A nanobody against a sulfotransferase family protein from Halovibrio salipaludis

The starting design was a nanobody of 116 residues that sat against helices, strands and loops of its target, a sulfotransferase family protein from Halovibrio salipaludis. All structures here were modeled, so every effect on binding is a prediction and not a measurement.

Target sequence: MQLLVETKKKAFEDLGFPVADQRQAEKLYDSFYFKGEYGPIIEFCKYGQVFQDVPFSCPELFKYLDKYYPGSKFILTIRDDEDQWYKSITRFHAKRYGSHGKTPTAEDLKCARYVRKGFMYNTVKLHGTSDDDPYNEEIMKAHYRKHNSDVYEYFKNRPNDLLVINVSDKNAYQRFINFIGIDSPYTGFPWENRT

Starting nanobody: EVKLVESGGGLVQPGGSLRLSCAASGSIDHSYLMGWYRQTPGKQRDLVADISFGQQTFYGDSVKGRFTISRDNTKNTVYLQMNSLKPEDTAVYYCYGIAITTGRYWGQGTQVTVSS

This is the structural model for those sequences.
């Protein structure tokens, strides 16, 4: 599910990587991802080397990015298990967008103001849940399993291009640094790395 | 359920070497990380080393330069070469793996004893 890094933008910038504008990426996600119109998102990646969170963490898009930017490295972030993942995301959304600590209703998501009013309703579209139960546990966990399995299967014959990292691992940053320093001269997406 | 089968433990003199093996069976095909923790009585398990399906290695500070982890993805097996063993390396060594979707699995452990 979470492809990439809820790490500090500054950590990448301190390593000399141009980190893409996340708010602009979120606008492209909102406008184009669910329509299947990946062109504008792929074009956006010409203007940075590091891409995080939505839409880059979403199903299928990583395959197109890999095709159009050969030599790119990918990081899949995971939790200890699907239960921890589900508890983490539902707790965070309940606190930020829910009513009185409960998970958000469809109406809560449609009325929440982040990026634009109703942006958070994209959570329902992304996970394949419904207005009656936007945070259905079985459906969300199935989404988590499917995305992680799809990423693993896509890279299993090219394992040097993928790092899987547990966000709870106290060694996560060191594993990341080792990955970036070890495997390739190509570390991101300026288009000249495509030759 | 996934089974991890460890082998290669035993008694060795200080300065000696041992090689541990851990083979995974069952449905651990999506194991992204495999490796070892070790535990002495009354203490928590400490990370010794692990290796991803992509051959990215990680070592605990106390074993860097002395231990080497390797992985054969076709056999779903991980190996730990332990050189220059010290008495403080004495512990039960637990193989572990992490499936990409379902979480962490542990072996039964194998005793390593470093003593004169």
């Amino acid at each position: 599910m979470q492809l990439l890094v809820e790490t500090k933008k500054k950590a990448f910038e301190d390593l000399g990587f141009p980190v893409a504008d996340q708010r602009q990426a979120e606008k492209l996600y909102d406008s184009f991802y669910f329509k299947g119109e990946y062109g504008p998102i792929i074009e956006f990646c010409k203007y940075g080397q590091v891409f995080q969170d939505v839409p880059f963490s979403c199903p299928e898009l990583f395959k197109y990015l890999d095709k159009y930017y050969p030599g790119s490295k990918f990081i899949l972030t995971i939790r200890d298990d699907e239960d921890q993942w589900y508890k983490s995301i539902t707790r965070f959304h309940a606190k930020r967008y829910g009513s009185h600590g409960k998970t958000p209703t469809a109406e809560d998501l449609k009325c929440a103001r982040y990026v634009r009013k109703g942006f958070m309703y994209n959570t329902v579209k992304l996970h394949g849940t419904s207005d009656d139960d936007p945070y259905n546990e079985e459906i969300m966990k199935a989404h988590y399993r499917k995305h992680n399995s799809d990423v693993y299967e896509y890279f299993k014959n090219r394992p040097n291009d993928l790092l899987v990292i547990n966000v709870s691992d106290k060694n996560a940053y060191q594993r990341f640094i080792n990955f970036i320093g070890i495997d390739s001269p190509y570390t991101g997406f300026p288009w000249e790395n495509r030759t | 359920e996934v089974k991890l089968v460890e082998s290669g433990g035993g008694l060795v003199q200080p300065g000696g070497s041992l090689r541990l093996s851990c083979a995974a069976s069952g449905s651990i095909d999506h194991s992204y990380l495999m490796g070892w923790y070790r535990q002495t009585p009354g203490k928590q398990r400490d990370l010794v080393a692990d290796i991803s399906f992509g051959q990215q290695t990680f070592y605990g500070d106390s074993v860097k330069g002395r231990f080497t982890i390797s992985r054969d993805n076709t056999k779903n097996t991980v190996y730990l070469q332990m050189n220059s063993l010290k008495p403080e390396d004495t512990a039960v060594y637990y193989c572990y793996g992490i499936a990409i979707t379902t979480g962490r699995y542990w072996g039964q452990g194998t005793q390593v004893t470093v003593s004169s």

Residues are numbered sequentially along each chain, not by an antibody scheme. All three binding loops reached the target. In CDR1, the binder's His30 lay against target Tyr152, and Tyr32 against Ile78 and Val164. In CDR2, Asp50 formed a salt bridge with target Arg175, Phe53 rested on Tyr152, Lys156 and Leu162, Gln56 hydrogen-bonded to the Leu162 backbone, and Phe58 covered Asn171, Gln174 and Arg175. In CDR3, Ile100 met target Leu76, Asn148 and Val164, while Thr101 leaned on Arg145. Each variant was made from the best design so far, called the parent, and compared with it.

In the presence of Asp29→Met + Ile100→Ser, predicted binding appeared diminished. In the parent, Asp29 only grazed target Tyr152, whereas Ile100 sat on a largely nonpolar patch around target Leu76 and Val164. The variant could not be placed reliably on the target. A small, polar serine would cover that patch poorly, which is a plausible cause, although the two replacements were not separated.

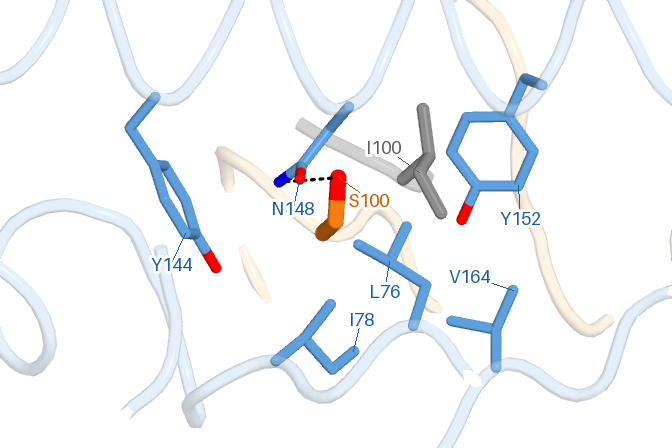
Ile100→Ser near target Leu76, Asn148 and Val164, with the old side chain in gray, the new one in orange and target residues in blue. Throughout, dashed lines are the polar contacts of just the one model drawn; some don't hold up in repeat predictions, and the text doesn't count them.

With Asp50→Trp + Phe58→Ile, predicted binding went down sharply. Both binder positions had engaged target Arg175, one by charge and the other with a flat ring, and the variant found no dependable binding position. Tryptophan cannot form a salt bridge and isoleucine offers no aromatic face, so either change could have loosened this side of the interface.

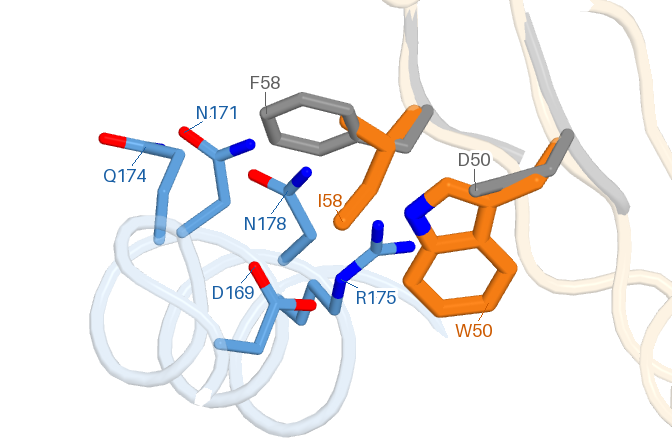
Asp50→Trp + Phe58→Ile near target Asn171, Gln174 and Arg175, with the variant laid onto the parent's pose.

In terms of predicted binding, Leu33→Gly made the nanobody far inferior to the parent. Leu33 in CDR1 had only brushed target Arg175, yet the variant's placement became uncertain. So faint a contact did not explain the result.

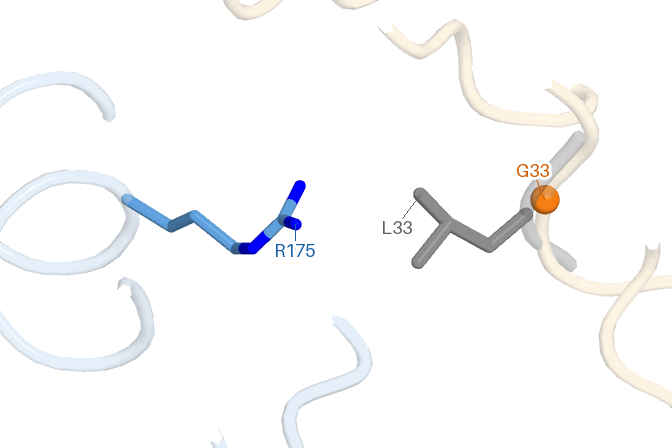
Leu33→Gly beside target Arg175.

When Asp50→Ser + Thr101→Tyr was introduced, modeled binding declined steeply. Serine removed the charge that had paired with target Arg175, and tyrosine put a large ring where a compact threonine had met target Arg145. No trustworthy complex emerged. Both variants lacking Asp50 had fared badly, which suggested that the salt bridge mattered, but each carried another replacement.

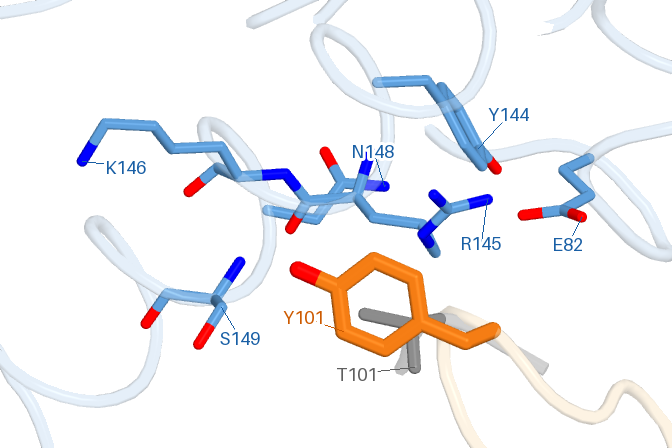
Thr101→Tyr near target Tyr144, Arg145 and Asn148, with the variant laid onto the parent's pose.

In the presence of Phe58→Tyr, predicted binding appeared weaker. The phenylalanine had lain across target Asn171, Gln174 and Arg175, and with tyrosine the binding position was no longer well defined. The only difference was a hydroxyl, which perhaps lacked room or a hydrogen-bonding partner.

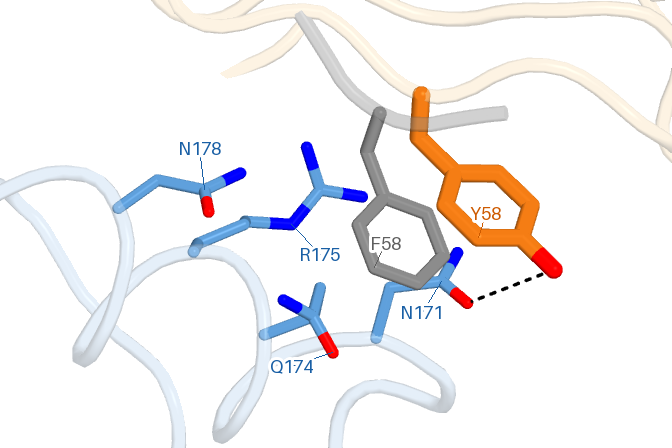
Phe58→Tyr near target Asn171, Gln174, Arg175 and Asn178.

With Phe58→Arg, predicted binding fell a long way, and the variant had no convincing placement. Arginine removed the ring and brought a positive charge toward target Arg175, where repulsion would be expected. Together with the tyrosine result, this suggested that the spot suited a plain aromatic ring despite its polar surroundings.

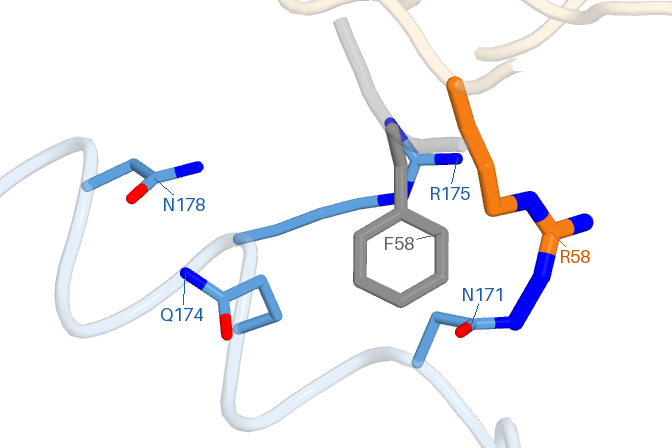
Phe58→Arg near target Asn171, Gln174, Arg175 and Asn178.

As a binder, the His30→Asn variant was predicted to be superior to the parent. Both the old and new side chains lay against target Tyr152, so the contacts offered no clear explanation. The smaller amide may simply have fitted more easily beside that helix. This variant became the parent.

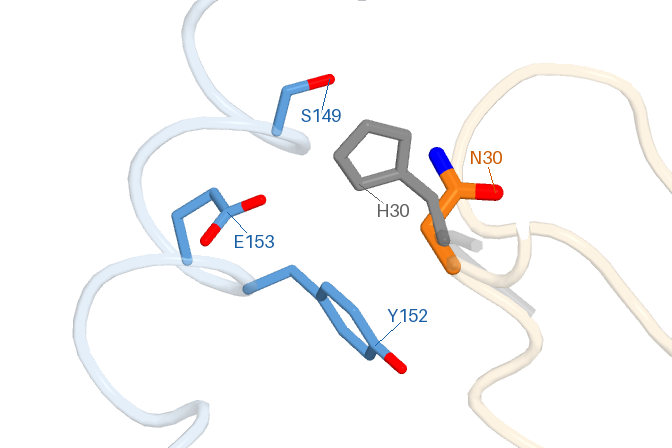
His30→Asn near target Ser149, Tyr152 and Glu153.

When Phe53→Asn + Gln56→Asp was introduced, modeled binding declined greatly. In this parent, Phe53 spanned target Tyr152, Pro159 and Leu162, and Gln56 touched target Phe179. Asn53 stayed against Tyr152 and hydrogen-bonded to it but no longer reached the other two residues, while Asp56 made no lasting contact. The binder's Asp29 also lost a backbone hydrogen bond to Tyr152. The new polar bond apparently could not make up for what the pair of replacements gave away.

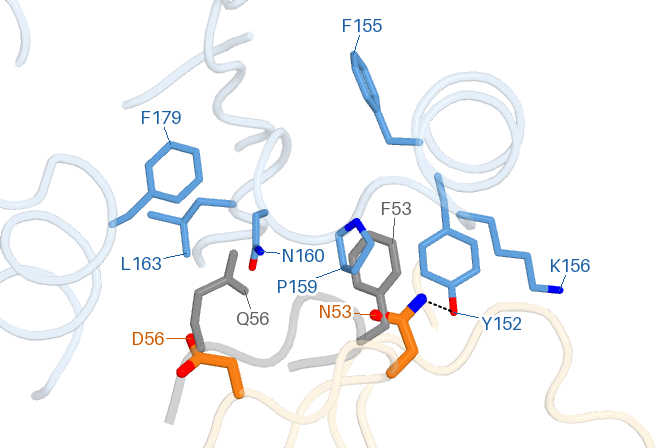
Phe53→Asn + Gln56→Asp near target Tyr152, Lys156, Pro159 and Phe179.

In the presence of Ser31→Ile + Thr102→Gly, predicted binding appeared enhanced. Binder position 31 skimmed target Tyr152 before and after. Thr102 had made no stable contact, whereas Gly102 came lightly against target Ile78 through Asp81, and Tyr144. The larger changes were next door: the binder's Ile100 backbone gained a hydrogen bond to Asn148, and Thr101 settled against Tyr144 and bonded to it through its backbone, although Gln56 left Phe179. Glycine, small and flexible, may have let CDR3 lie closer, but its effect was not isolated. Both replacements were carried forward.

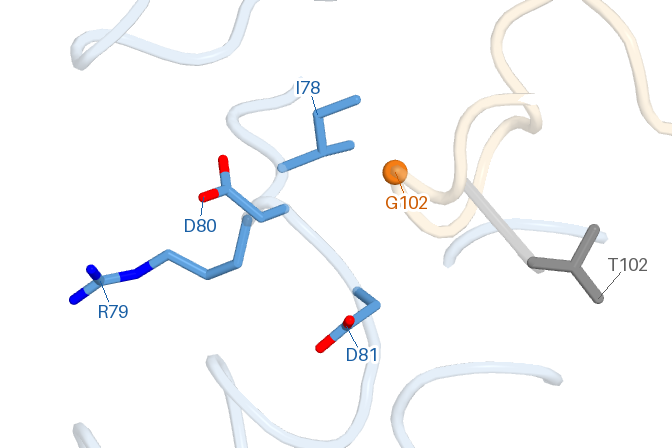
Thr102→Gly near target Ile78, Arg79, Asp80 and Asp81, with the old binder laid onto the new pose.

With Tyr32→Lys, predicted binding dropped heavily. The tyrosine ring had fitted among target Ile78, Tyr152 and Val164, and the lysine variant had no reliable position on the target. Burying a charge among such hydrophobic side chains is costly, and a thin, flexible chain would probably fill the space less well.

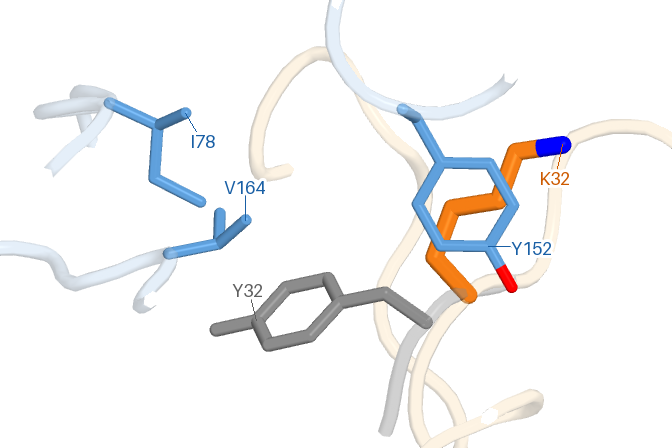
Tyr32→Lys near target Ile78, Tyr152 and Val164.

In terms of expected binding, Leu33→Gly + Gly103→Thr left the nanobody on par with the parent, which was retained. Gly33 gave up the faint contact with target Arg175. Thr103 kept the hydrogen bond that Gly103 had made with target Asp80, understandably, since it ran from backbone to backbone. Leu33→Gly had been very damaging alone in the starting design, so its cost seemed to depend on context, either the improved parent or the accompanying threonine.

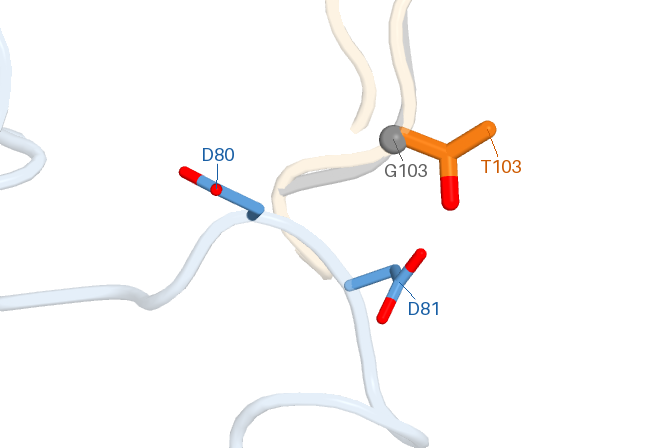
Gly103→Thr near target Asp80 and Asp81.

When Ile31→Asn + Gly102→Ala was introduced, modeled binding declined markedly. Binder position 31 still only grazed target Tyr152, and Asn30 gained contact with that ring. Ala102, however, brushed only target Asp80 and Asp81. Beside it, Thr101 lost its packing and hydrogen bond with Tyr144, and Gly103 lost its bond to Asp80. These losses clustered in CDR3, suggesting that even a methyl group at 102 disturbed the loop, though a contribution from position 31 could not be excluded.

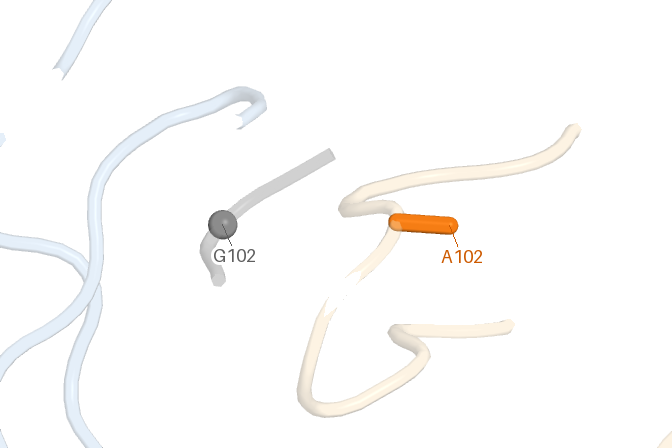
Gly102→Ala, with the old binder laid onto the new pose and no target residue close enough to be drawn.

In the presence of Gly54→Arg, predicted binding appeared greatly diminished. Gly54 in CDR2 had lightly touched target Pro159 and Asn160. Arginine lay against Pro159 and hydrogen-bonded to the target's Leu162 backbone, so the added contacts did not account for the loss. Its length, or its charge near target Lys156 and Arg158, may have been the problem.

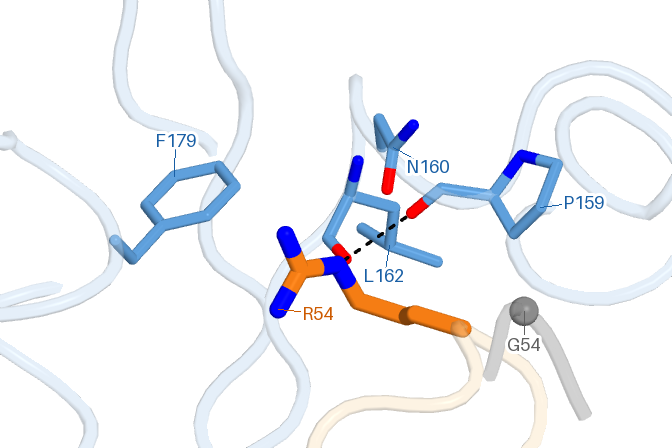
Gly54→Arg near target Pro159, Asn160, Leu162 and Phe179.

With Gly54→Asn, predicted binding went up. Where glycine had merely skirted the target loop, asparagine hydrogen-bonded to the backbone at Arg158 and Leu162 and nestled against Arg158 and Pro159. The binder's Gln56 also gained contact with Pro159, and Asn30 with Tyr152. A short, neutral amide apparently matched this exposed backbone without arginine's bulk or charge. This variant became the parent.

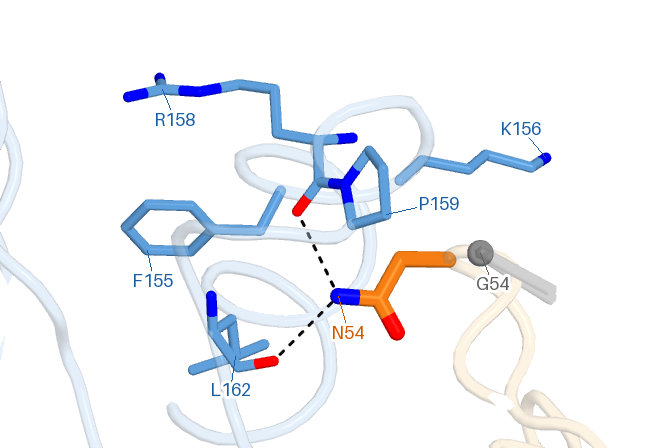
Gly54→Asn near target Arg158, Pro159 and Leu162.

The Asp29→Ala + Tyr32→Phe variant was predicted to bind about as well as the parent and was not carried forward. Neither residue at binder position 29 made a persistent contact, and Phe32 lay against target Ile78, Tyr152 and Val164 just as tyrosine had. Set beside the lysine result, this suggested that the ring mattered and its hydroxyl was dispensable.

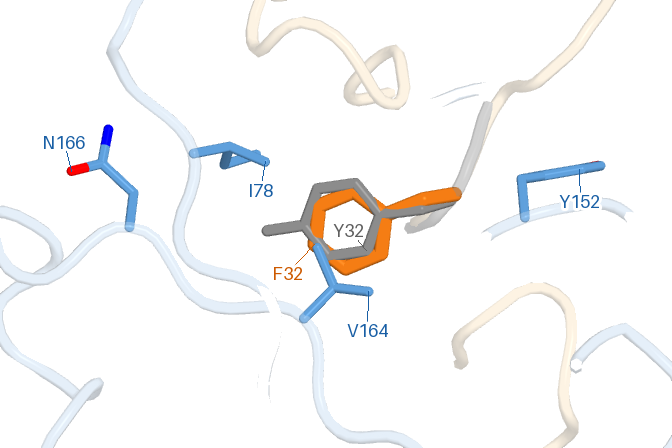
Tyr32→Phe near target Ile78, Tyr152 and Val164.

The best design overall carried His30→Asn + Ser31→Ile + Gly54→Asn + Thr102→Gly and was predicted to bind far better than the start. In its confidently modeled interface, Asn30 also hydrogen-bonded to target Ser149, and Gln56 to the target backbone at Pro159 and Leu162.

Final nanobody: EVKLVESGGGLVQPGGSLRLSCAASGSIDNIYLMGWYRQTPGKQRDLVADISFNQQTFYGDSVKGRFTISRDNTKNTVYLQMNSLKPEDTAVYYCYGIAITGGRYWGQGTQVTVSS

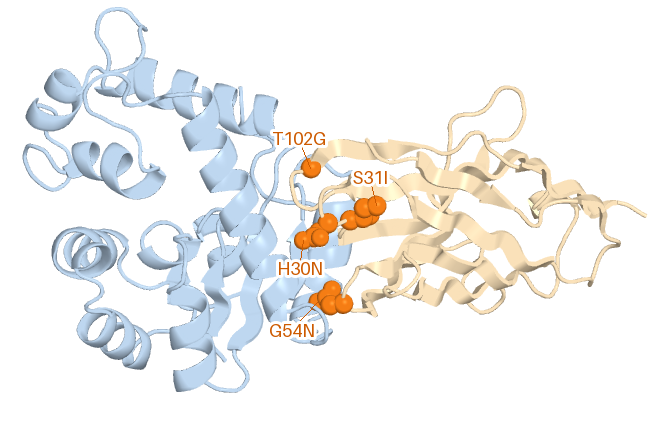
The whole final complex, with the target in pale blue, the binder in pale orange and side chains that differ from the start as orange spheres.

For this target, the predictions favored nonpolar cover around its Leu76, Ile78, Tyr152, Leu162 and Val164, supplied by an aromatic ring at binder position 32 and, on evidence from paired replacements, Phe53 and Ile100. At target Arg175 they favored plain phenylalanine at 58 and probably the negative charge of Asp50. Short, neutral amides suited positions 30 and 54, the latter bonding to the target's backbone. In CDR3, compact Thr101 and Gly102, with Ile31 in CDR1, accompanied backbone bonds to target Asp80, Tyr144 and Asn148. The predictions argued against lysine at 32, arginine at 54 or 58, and tyrosine at 58, and counseled caution about removing Leu33, placing small polar residues at 53 or 100, or adding any side chain at 102.